The surface that this binder covers on HypA, a nickel metallochaperone for hydrogenase maturation from Flavobacteriales, consists of an exposed strand edge, the helix beside it and the loops around them. The strand offers backbone hydrogen bonds, hydrophobic side chains lie between it and the helix, and the loop leading into it is acidic.

The target sequence is: MHEIYLIRNTFERIEEEFPEKFKRVSEIHLKVGLLSNVQPILITNAFKAFVMEFPEYYNTQLIVDTLDVIIECECGAKTVIEKNRFVCKSCNKPCRNIIQGEELYINEIKFNNNNEYN

The starting design, a minibinder of 66 residues, is: QRSPALESDDPNVSFVLMFFRDARGRRLVALATYVRDASGRWELASVDEPEGRRMAEKVLAALRRQ

In silico complex, binder last:
Amino acid sequence: MHEIYLIRNTFERIEEEFPEKFKRVSEIHLKVGLLSNVQPILITNAFKAFVMEFPEYYNTQLIVDTLDVIIECECGAKTVIEKNRFVCKSCNKPCRNIIQGEELYINEIKFNNNNEYN
Amino acid sequence: QRSPALESDDPNVSFVLMFFRDARGRRLVALATYVRDASGRWELASVDEPEGRRMAEKVLAALRRQ
Repeated sequence: MHEIYLIRNTFERIEEEFPEKFKRVSEIHLKVGLLSNVQPILITNAFKAFVMEFPEYYNTQLIVDTLDVIIECECGAKTVIEKNRFVCKSCNKPCRNIIQGEELYINEIKFNNNNEYN
Repeated sequence: QRSPALESDDPNVSFVLMFFRDARGRRLVALATYVRDASGRWELASVDEPEGRRMAEKVLAALRRQ
């Protein structure tokens, strides 16, 4: 399952970057471009399988946002691409200048507050 | 909102985890650091995996569109 390696690598990097608080991760916000070749349902299922193996993450939430494919034509118009039709809606010319939709990244991680020990 | 940061106290600095494929098709992760210059424009400061730079430039473009 390719998506399980994405999830495992995510948590490994969180541990490397935040060694004192990685066990308190509460939310992970993932941006998935439609051209990234990652399917949201498969990544969500991989995440569920991962947290079943690691009880410290039982309450961690994965928030998955998809990013539409957007092209920018030489005419300056931006077109949201549907069904792989790479044509500017303004001037009807073919356009492959993709400005959004190829990305796959985590832009936000939230952590639980230690002060809740009281 | 401008660039979200993983855990940065400086609003002019953003850290982003991004995923890319290497030449063998393996999916890898890179950490990119972005800084906002005096004019308010985001720039890519570093990427800890050289093969991740192309993905980091795509994310930079997304940050600049905000």

In the starting complex, the binder's first strand pairs with the target's, its second strand lies against the target helix, and its own helix covers the acidic loop. All the structures and binding outcomes here come from prediction, and none has been measured. Each mutant is made from and compared with the parent, meaning the best design so far, and mutations always refer to the binder.

Leu6Phe changes a binder loop residue that rests against target Phe18 and Ile109. The predicted effect is neutral, and the parent keeps its leucine. The phenylalanine still meets target Phe18 but no longer Ile109, so the larger hydrophobic side chain apparently finds no extra surface to bury.

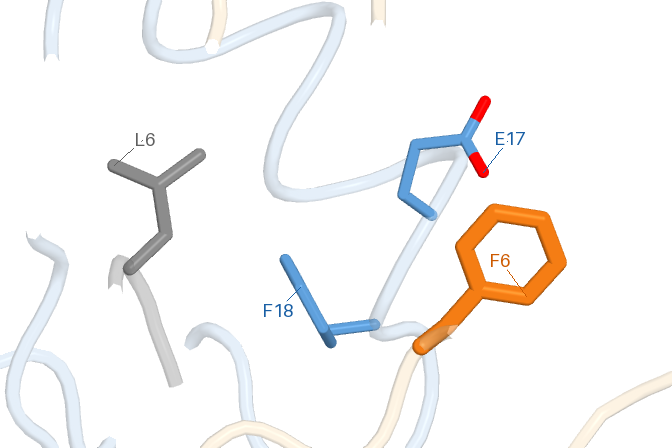
Leu6Phe near target Glu17 and Phe18, with the old binder laid onto the new pose, the old side chain in gray, the new one in orange and target residues in blue. In every panel, a dashed line is a polar contact in that particular model; the discussion ignores those that don't recur across predictions.

Leu17Phe is on the binder's first strand, where the leucine contacts target Arg13 and Ile106 and pairs with the Ile106 backbone. This mutant is predicted to bind better and becomes the parent. The ring preserves those interactions and also reaches target Ile14, Glu17, Phe18 and Ile109. It probably fills space between the target's helix and strand that leucine leaves open, while the backbone hydrogen bond holds it in position.

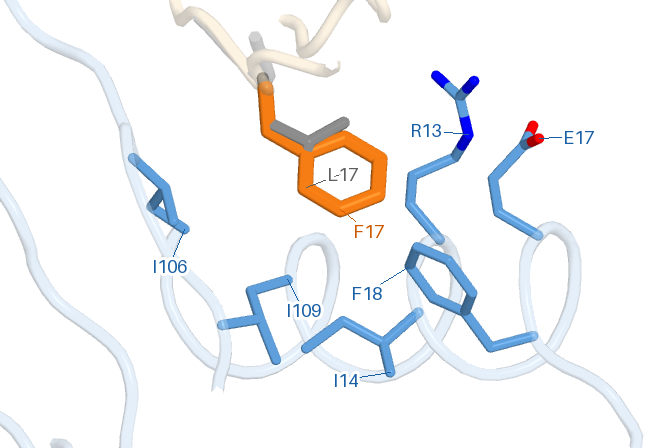
Leu17Phe among target Arg13, Ile14, Glu17, Phe18, Ile106 and Ile109.

On the binder helix, Ala62Asp replaces a methyl group that only grazes target Glu103 and Tyr105. The calculation favors the mutation, and it is carried forward. The aspartate hydrogen-bonds to target Tyr105 and lies against Glu103, bringing like charges together, while binder Arg65 loses its salt bridge to that glutamate. Charge alone would argue against this change, so the bond to the tyrosine seems to be worth more than the electrostatic cost.

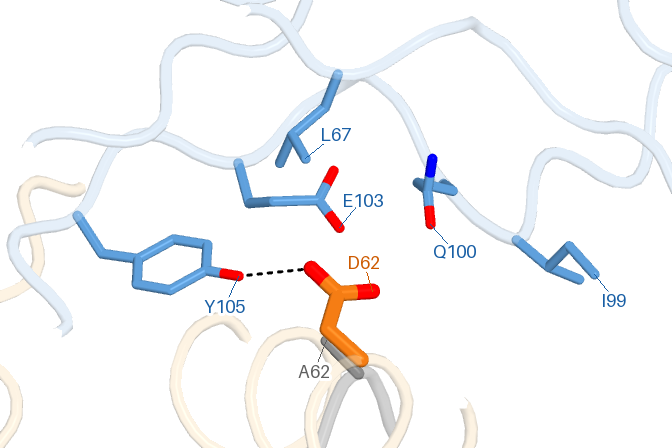
Ala62Asp with target Gln100, Glu103 and Tyr105.

Phe19Ile alters a first-strand residue that contacts target Leu6, Leu104, Tyr105 and Ile106 and pairs with the Leu104 backbone. The predicted effect is negative, so phenylalanine stays. Isoleucine keeps the backbone bond and the contacts with target Leu6 and Leu104, but falls short of Tyr105 and Ile106. Binder Phe17 also loses touch with target Ile106, which suggests that the smaller, branched side chain loosens the packing along the paired strands.

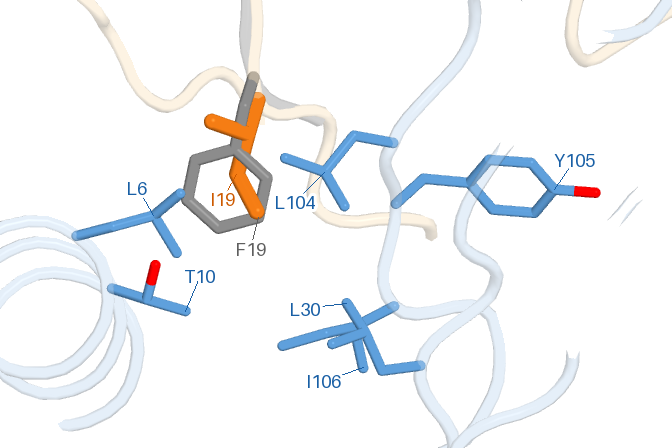
Phe19Ile beside target Leu6, Leu104, Tyr105 and Ile106.

Asp62His exchanges the aspartate that sits against target Glu103 and bonds to Tyr105 for an imidazole ring. The mutant is predicted to bind far worse and is dropped. Histidine hydrogen-bonds to target Gln100 and gives up the aspartate's contacts. A different polar partner apparently cannot stand in for the tyrosine, even with the charge repulsion removed.

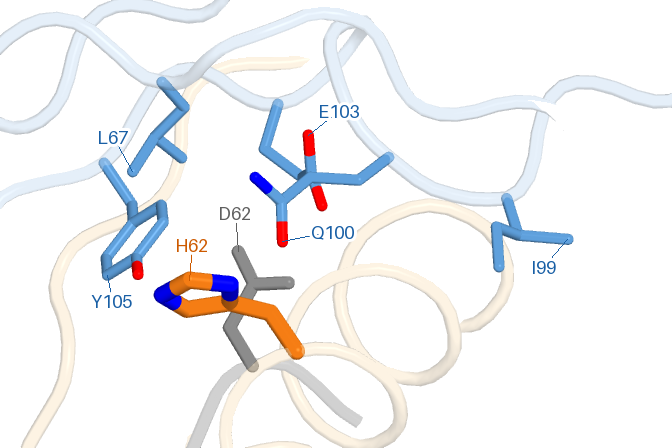
Asp62His with target Ile99, Gln100, Glu103 and Tyr105.

Phe19His puts a smaller, polar ring where phenylalanine lies among target Leu6, Leu104, Tyr105 and Ile106. It is disfavored by the calculation, and the parent stands. Histidine retains the strand pairing and the contacts with target Leu6 and Leu104, and adds a hydrogen bond to target Thr10, while binder Val29 picks up target Asn9. Like isoleucine, though, it misses target Tyr105 and Ile106, and the new bond probably does not repay the lost hydrophobic burial.

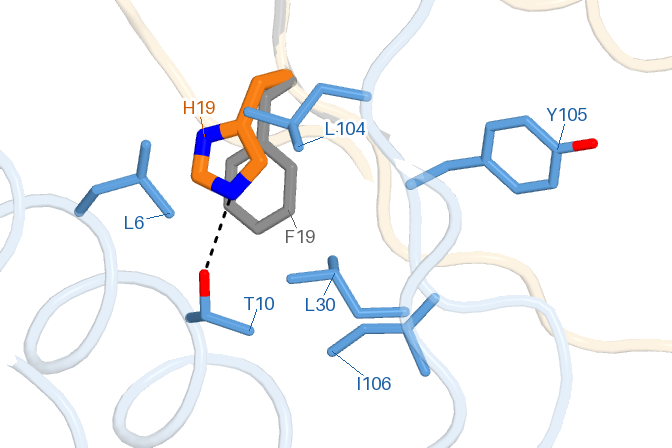
Phe19His near target Leu6, Thr10, Leu104, Tyr105 and Ile106.

Met55Arg introduces a positive charge on the binder helix, where methionine leans on target Glu103. The predicted effect is strongly negative, and methionine is retained. Arginine touches the same glutamate but forms no salt bridge with it. The contacts do not explain so large a loss, although partly burying a charge without pairing it could contribute.

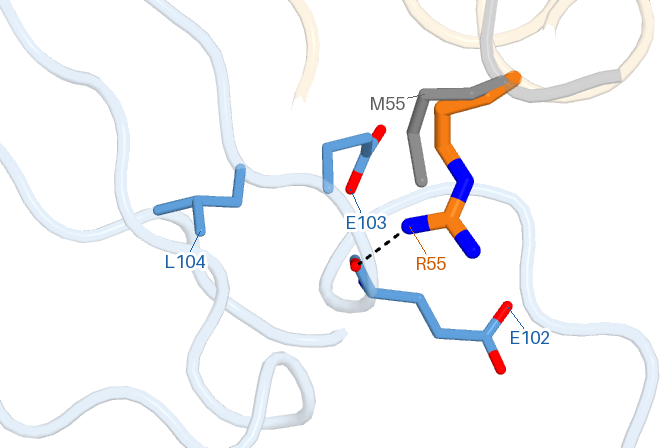
Met55Arg alongside target Glu102, Glu103 and Leu104.

Leu6Phe comes up again, now in a parent carrying Phe17 and Asp62, whose loop leucine only brushes target Glu17 and Phe18. Predicted binding is about the same, and the mutation is not kept. The ring finds no lasting contact with the target, which suggests that this part of the loop contributes little.

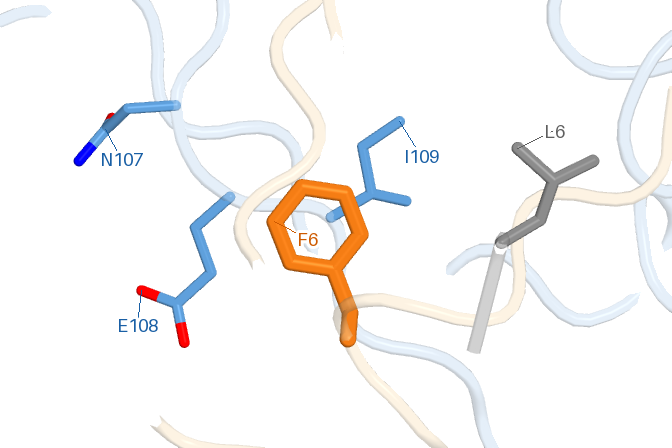
Leu6Phe near target Asn107, Glu108 and Ile109, with the old binder superimposed on the new pose.

Asp62Leu swaps the carboxylate next to target Glu103 and Tyr105 for a hydrophobic group of similar shape. This mutant is predicted to bind worse, so aspartate remains. Leucine fits against target Gln100, Glu103 and Tyr105, and binder Lys58 gains a contact with that glutamate. Leucine cannot hydrogen-bond to the tyrosine, however, and the added packing seems a poor substitute.

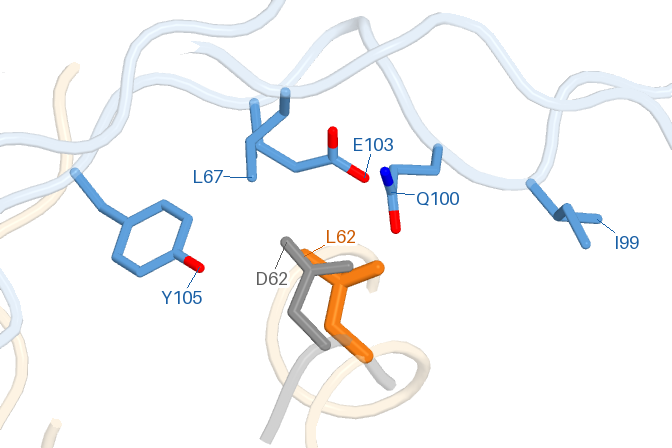
Asp62Leu beside target Gln100, Glu103 and Tyr105.

Arg27Pro falls on the binder's second strand, where arginine lies across target Leu6 and Leu104 and hydrogen-bonds to the backbone of target Ser36. The calculation is indifferent, and the parent is unchanged. Proline makes only a glancing contact with target Met1, while binder Met18 comes to rest on target Tyr105. Either the arginine's interactions are worth little, or the new methionine contact offsets their loss.

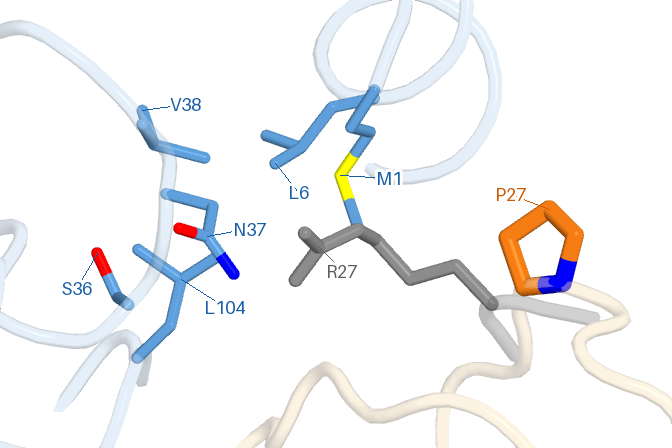
Arg27Pro with target Met1, Leu6, Ser36 and Leu104.

Lys58Leu replaces a lysine on the binder helix that forms a salt bridge with target Glu102. There is essentially no predicted effect, and lysine stays. Leucine just skims target Ile98, Ile99, Glu102 and Glu103, but binder Arg54 takes over the salt bridge. Having another basic residue a helical turn away probably makes the lysine dispensable.

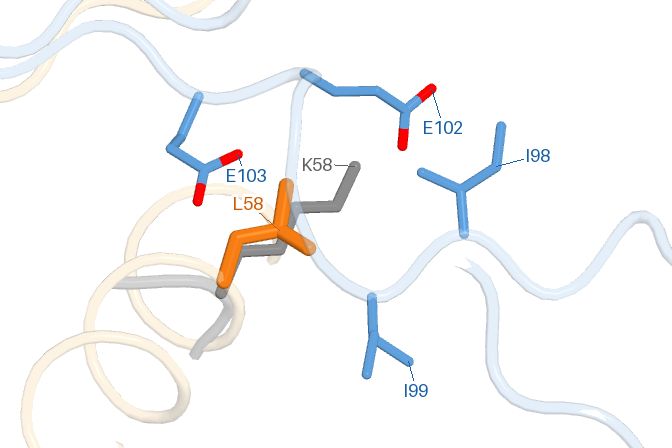
Lys58Leu near target Ile98, Ile99, Glu102 and Glu103.

Val29Trp enlarges a second-strand residue that touches target Arg13 and hydrogen-bonds to it through the binder backbone. The calculation strongly disfavors this mutant, and it is discarded. Tryptophan lies on target Thr10 instead, and the binder shifts its pose. Binder Leu6 and Glu7 gain contacts with target Ile109 and Phe111, respectively, but binder Phe17 comes away from target Ile14 and Phe18, and binder Arg27 loses its bond to target Ser36. The indole is probably too bulky to fit without disturbing the rest of the interface.

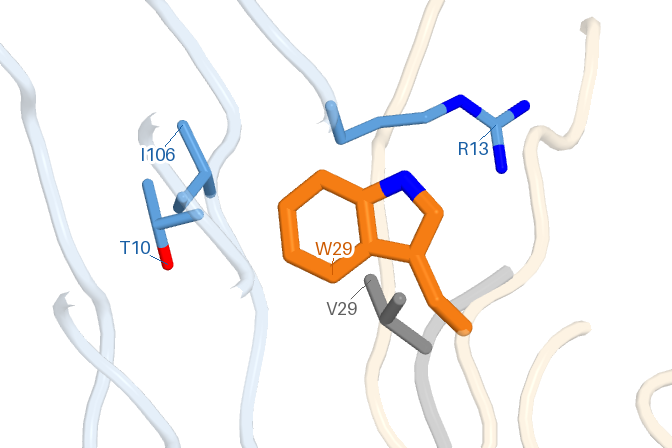
Val29Trp with target Thr10, Arg13 and Ile106.

Leu6Asn puts a polar side chain in place of the loop leucine that lightly touches target Glu17 and Phe18. The mutant is predicted to bind about as well as the parent and is not adopted. Asparagine has only marginal contact with target Glu108 and Ile109. With aromatic, aliphatic and polar residues all faring alike, the position looks peripheral.

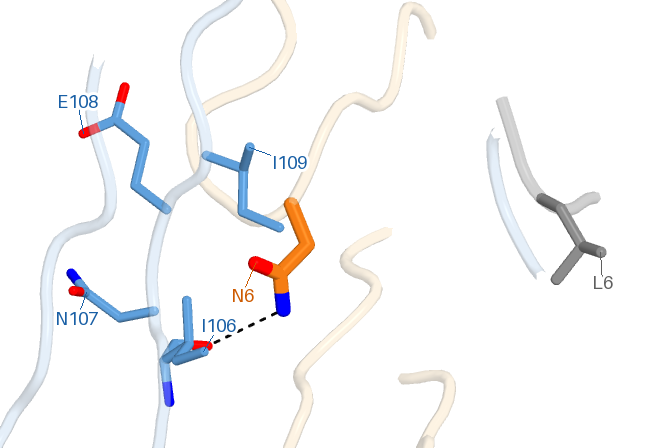
Leu6Asn near target Asn107, Glu108 and Ile109, with the old binder overlaid on the new pose.

Val29Ile adds a carbon to the valine whose side chain and backbone both engage target Arg13. The predicted effect is positive, and this mutant is the new parent. Isoleucine keeps the same contact and the same hydrogen bond, so no new partner accounts for the gain. It may simply fit more snugly against the arginine, keeping the branched shape that suits a strand without approaching the bulk of tryptophan.

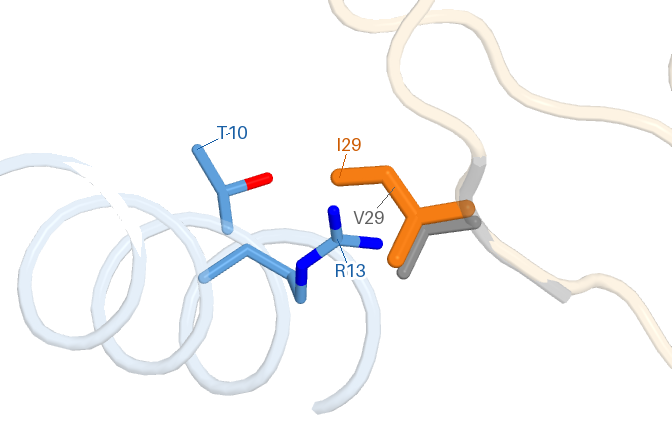
Val29Ile beside target Thr10 and Arg13.

Glu7Gln neutralizes a binder loop residue that is salt-bridged to target Lys21. It is neither favored nor disfavored by the calculation, so glutamate remains. Glutamine gives up the bridge and merely grazes target Asn107. The ion pair probably contributes little, as is common where water competes for both charges.

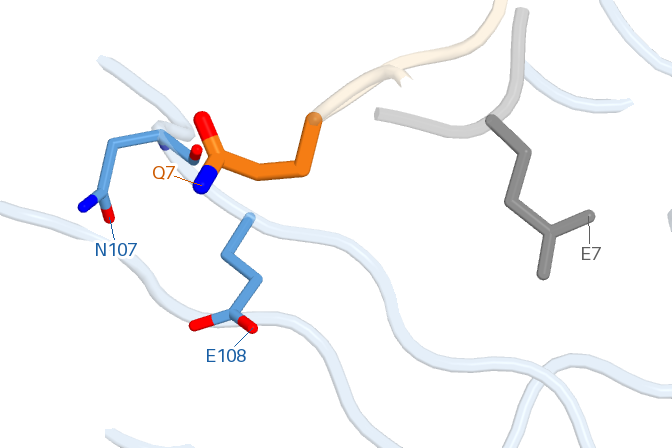
Glu7Gln near target Asn107 and Glu108, with the old binder laid onto the new pose.

Asp62Met places a long, flexible side chain where aspartate adjoins target Glu103 and bonds to Tyr105. Predicted binding is far worse, and the parent keeps aspartate. Methionine spreads over target Leu67, Gln100, Glu103 and Tyr105, and binder Lys58 again gains contact with target Glu103. Histidine, leucine and methionine all lack the hydrogen bond to the tyrosine, which is the likeliest common cause of their losses, although it does not explain why leucine suffers less.

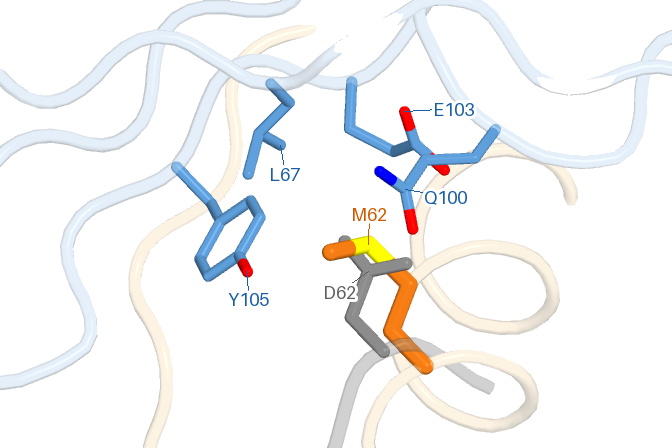
Asp62Met among target Leu67, Gln100, Glu103 and Tyr105.

Phe19Leu substitutes an aliphatic side chain for the ring that spans target Leu6, Leu104, Tyr105 and Ile106. The predicted effect is large and negative, and the mutation is left behind. Leucine holds the backbone pairing but reaches only target Leu6 and Leu104, and binder Arg27 loses its contact with the latter. Hydrophobicity alone seems insufficient without the reach of a phenyl ring. Why leucine costs more than isoleucine is unclear from the contacts, and the two were made in different parents.

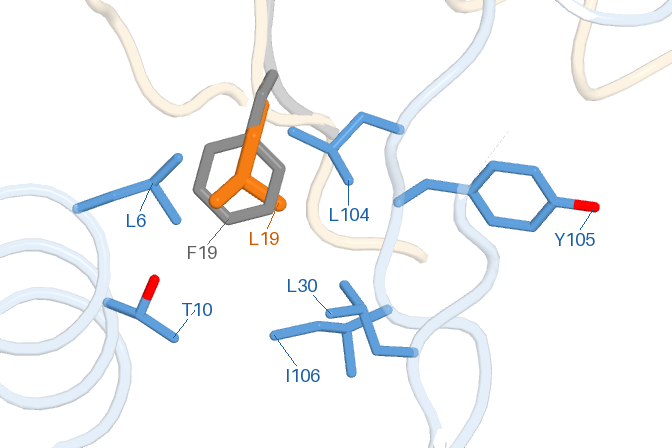
Phe19Leu with target Leu6, Leu104, Tyr105 and Ile106.

Val16Phe enlarges a first-strand residue that sits against target Tyr105. Predicted binding hardly changes, and valine is kept. The ring maintains the tyrosine contact and extends to target Asn107. Because side chains alternate along a strand, it should point away from the face occupied by binder Phe17 and Phe19, and this side apparently has room for bulk without rewarding it.

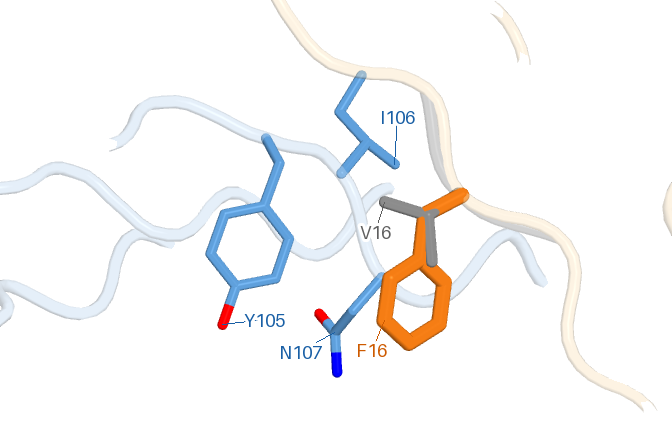
Val16Phe alongside target Tyr105, Ile106 and Asn107.

Leu31Tyr changes a second-strand residue in faint contact with target Arg13 and Glu17. The predicted effect is neutral, leaving the parent as it is. Tyrosine settles against target Glu17 and binder Glu7 against target Lys21, while binder Phe19 loses contact with target Tyr105. These changes may cancel, or each may matter little.

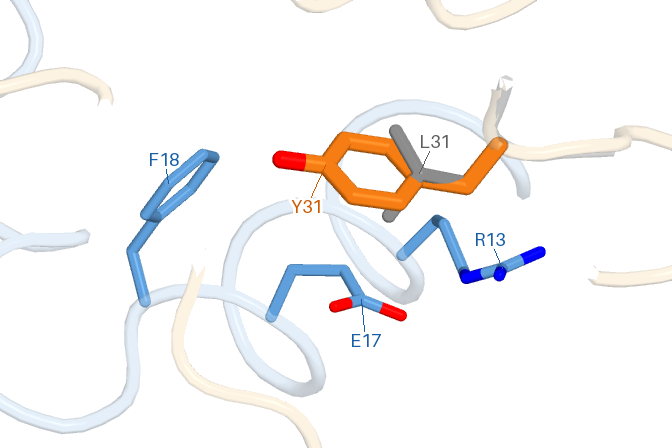
Leu31Tyr near target Arg13, Glu17 and Phe18.

The best design overall is Leu17Phe + Ala62Asp + Val29Ile. It is predicted to bind far better than the starting design, and its interface is modelled with confidence.

Its sequence is: QRSPALESDDPNVSFVFMFFRDARGRRLIALATYVRDASGRWELASVDEPEGRRMAEKVLADLRRQ

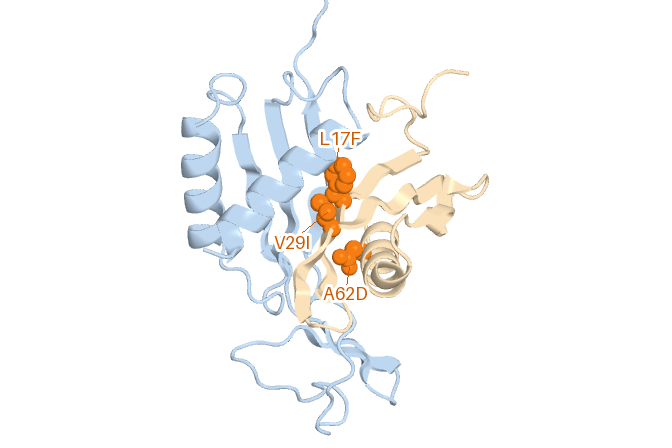
The whole final complex, with the target in pale blue, the binder in pale orange and the side chains of Leu17Phe + Ala62Asp + Val29Ile as orange spheres.

What the predictions favor against HypA is a binder strand paired with the backbone of target Leu104 and Ile106, carrying phenylalanines at binder positions 17 and 19. Both rings bridge the target's strand and helix, the first reaching target Phe18 and Ile109 and the second spanning target Leu6 and Ile106. Every smaller or more polar residue seen at these positions does less well, even with the backbone pairing intact. Next to them, binder position 29 suits a medium-sized branched side chain against target Arg13, with isoleucine preferred to valine, and tryptophan's bulk is best avoided.

On the binder helix, the calculation prefers aspartate at position 62, hydrogen-bonded to target Tyr105, over alanine, histidine or larger hydrophobic residues. At position 55 it much prefers methionine to arginine, so the target's acidic loop is no reason in itself to add positive charge. Binder positions 6, 7, 16, 27, 31 and 58 each tolerate the mutations tried, including those that remove a salt bridge, and none of those changes improves predicted binding.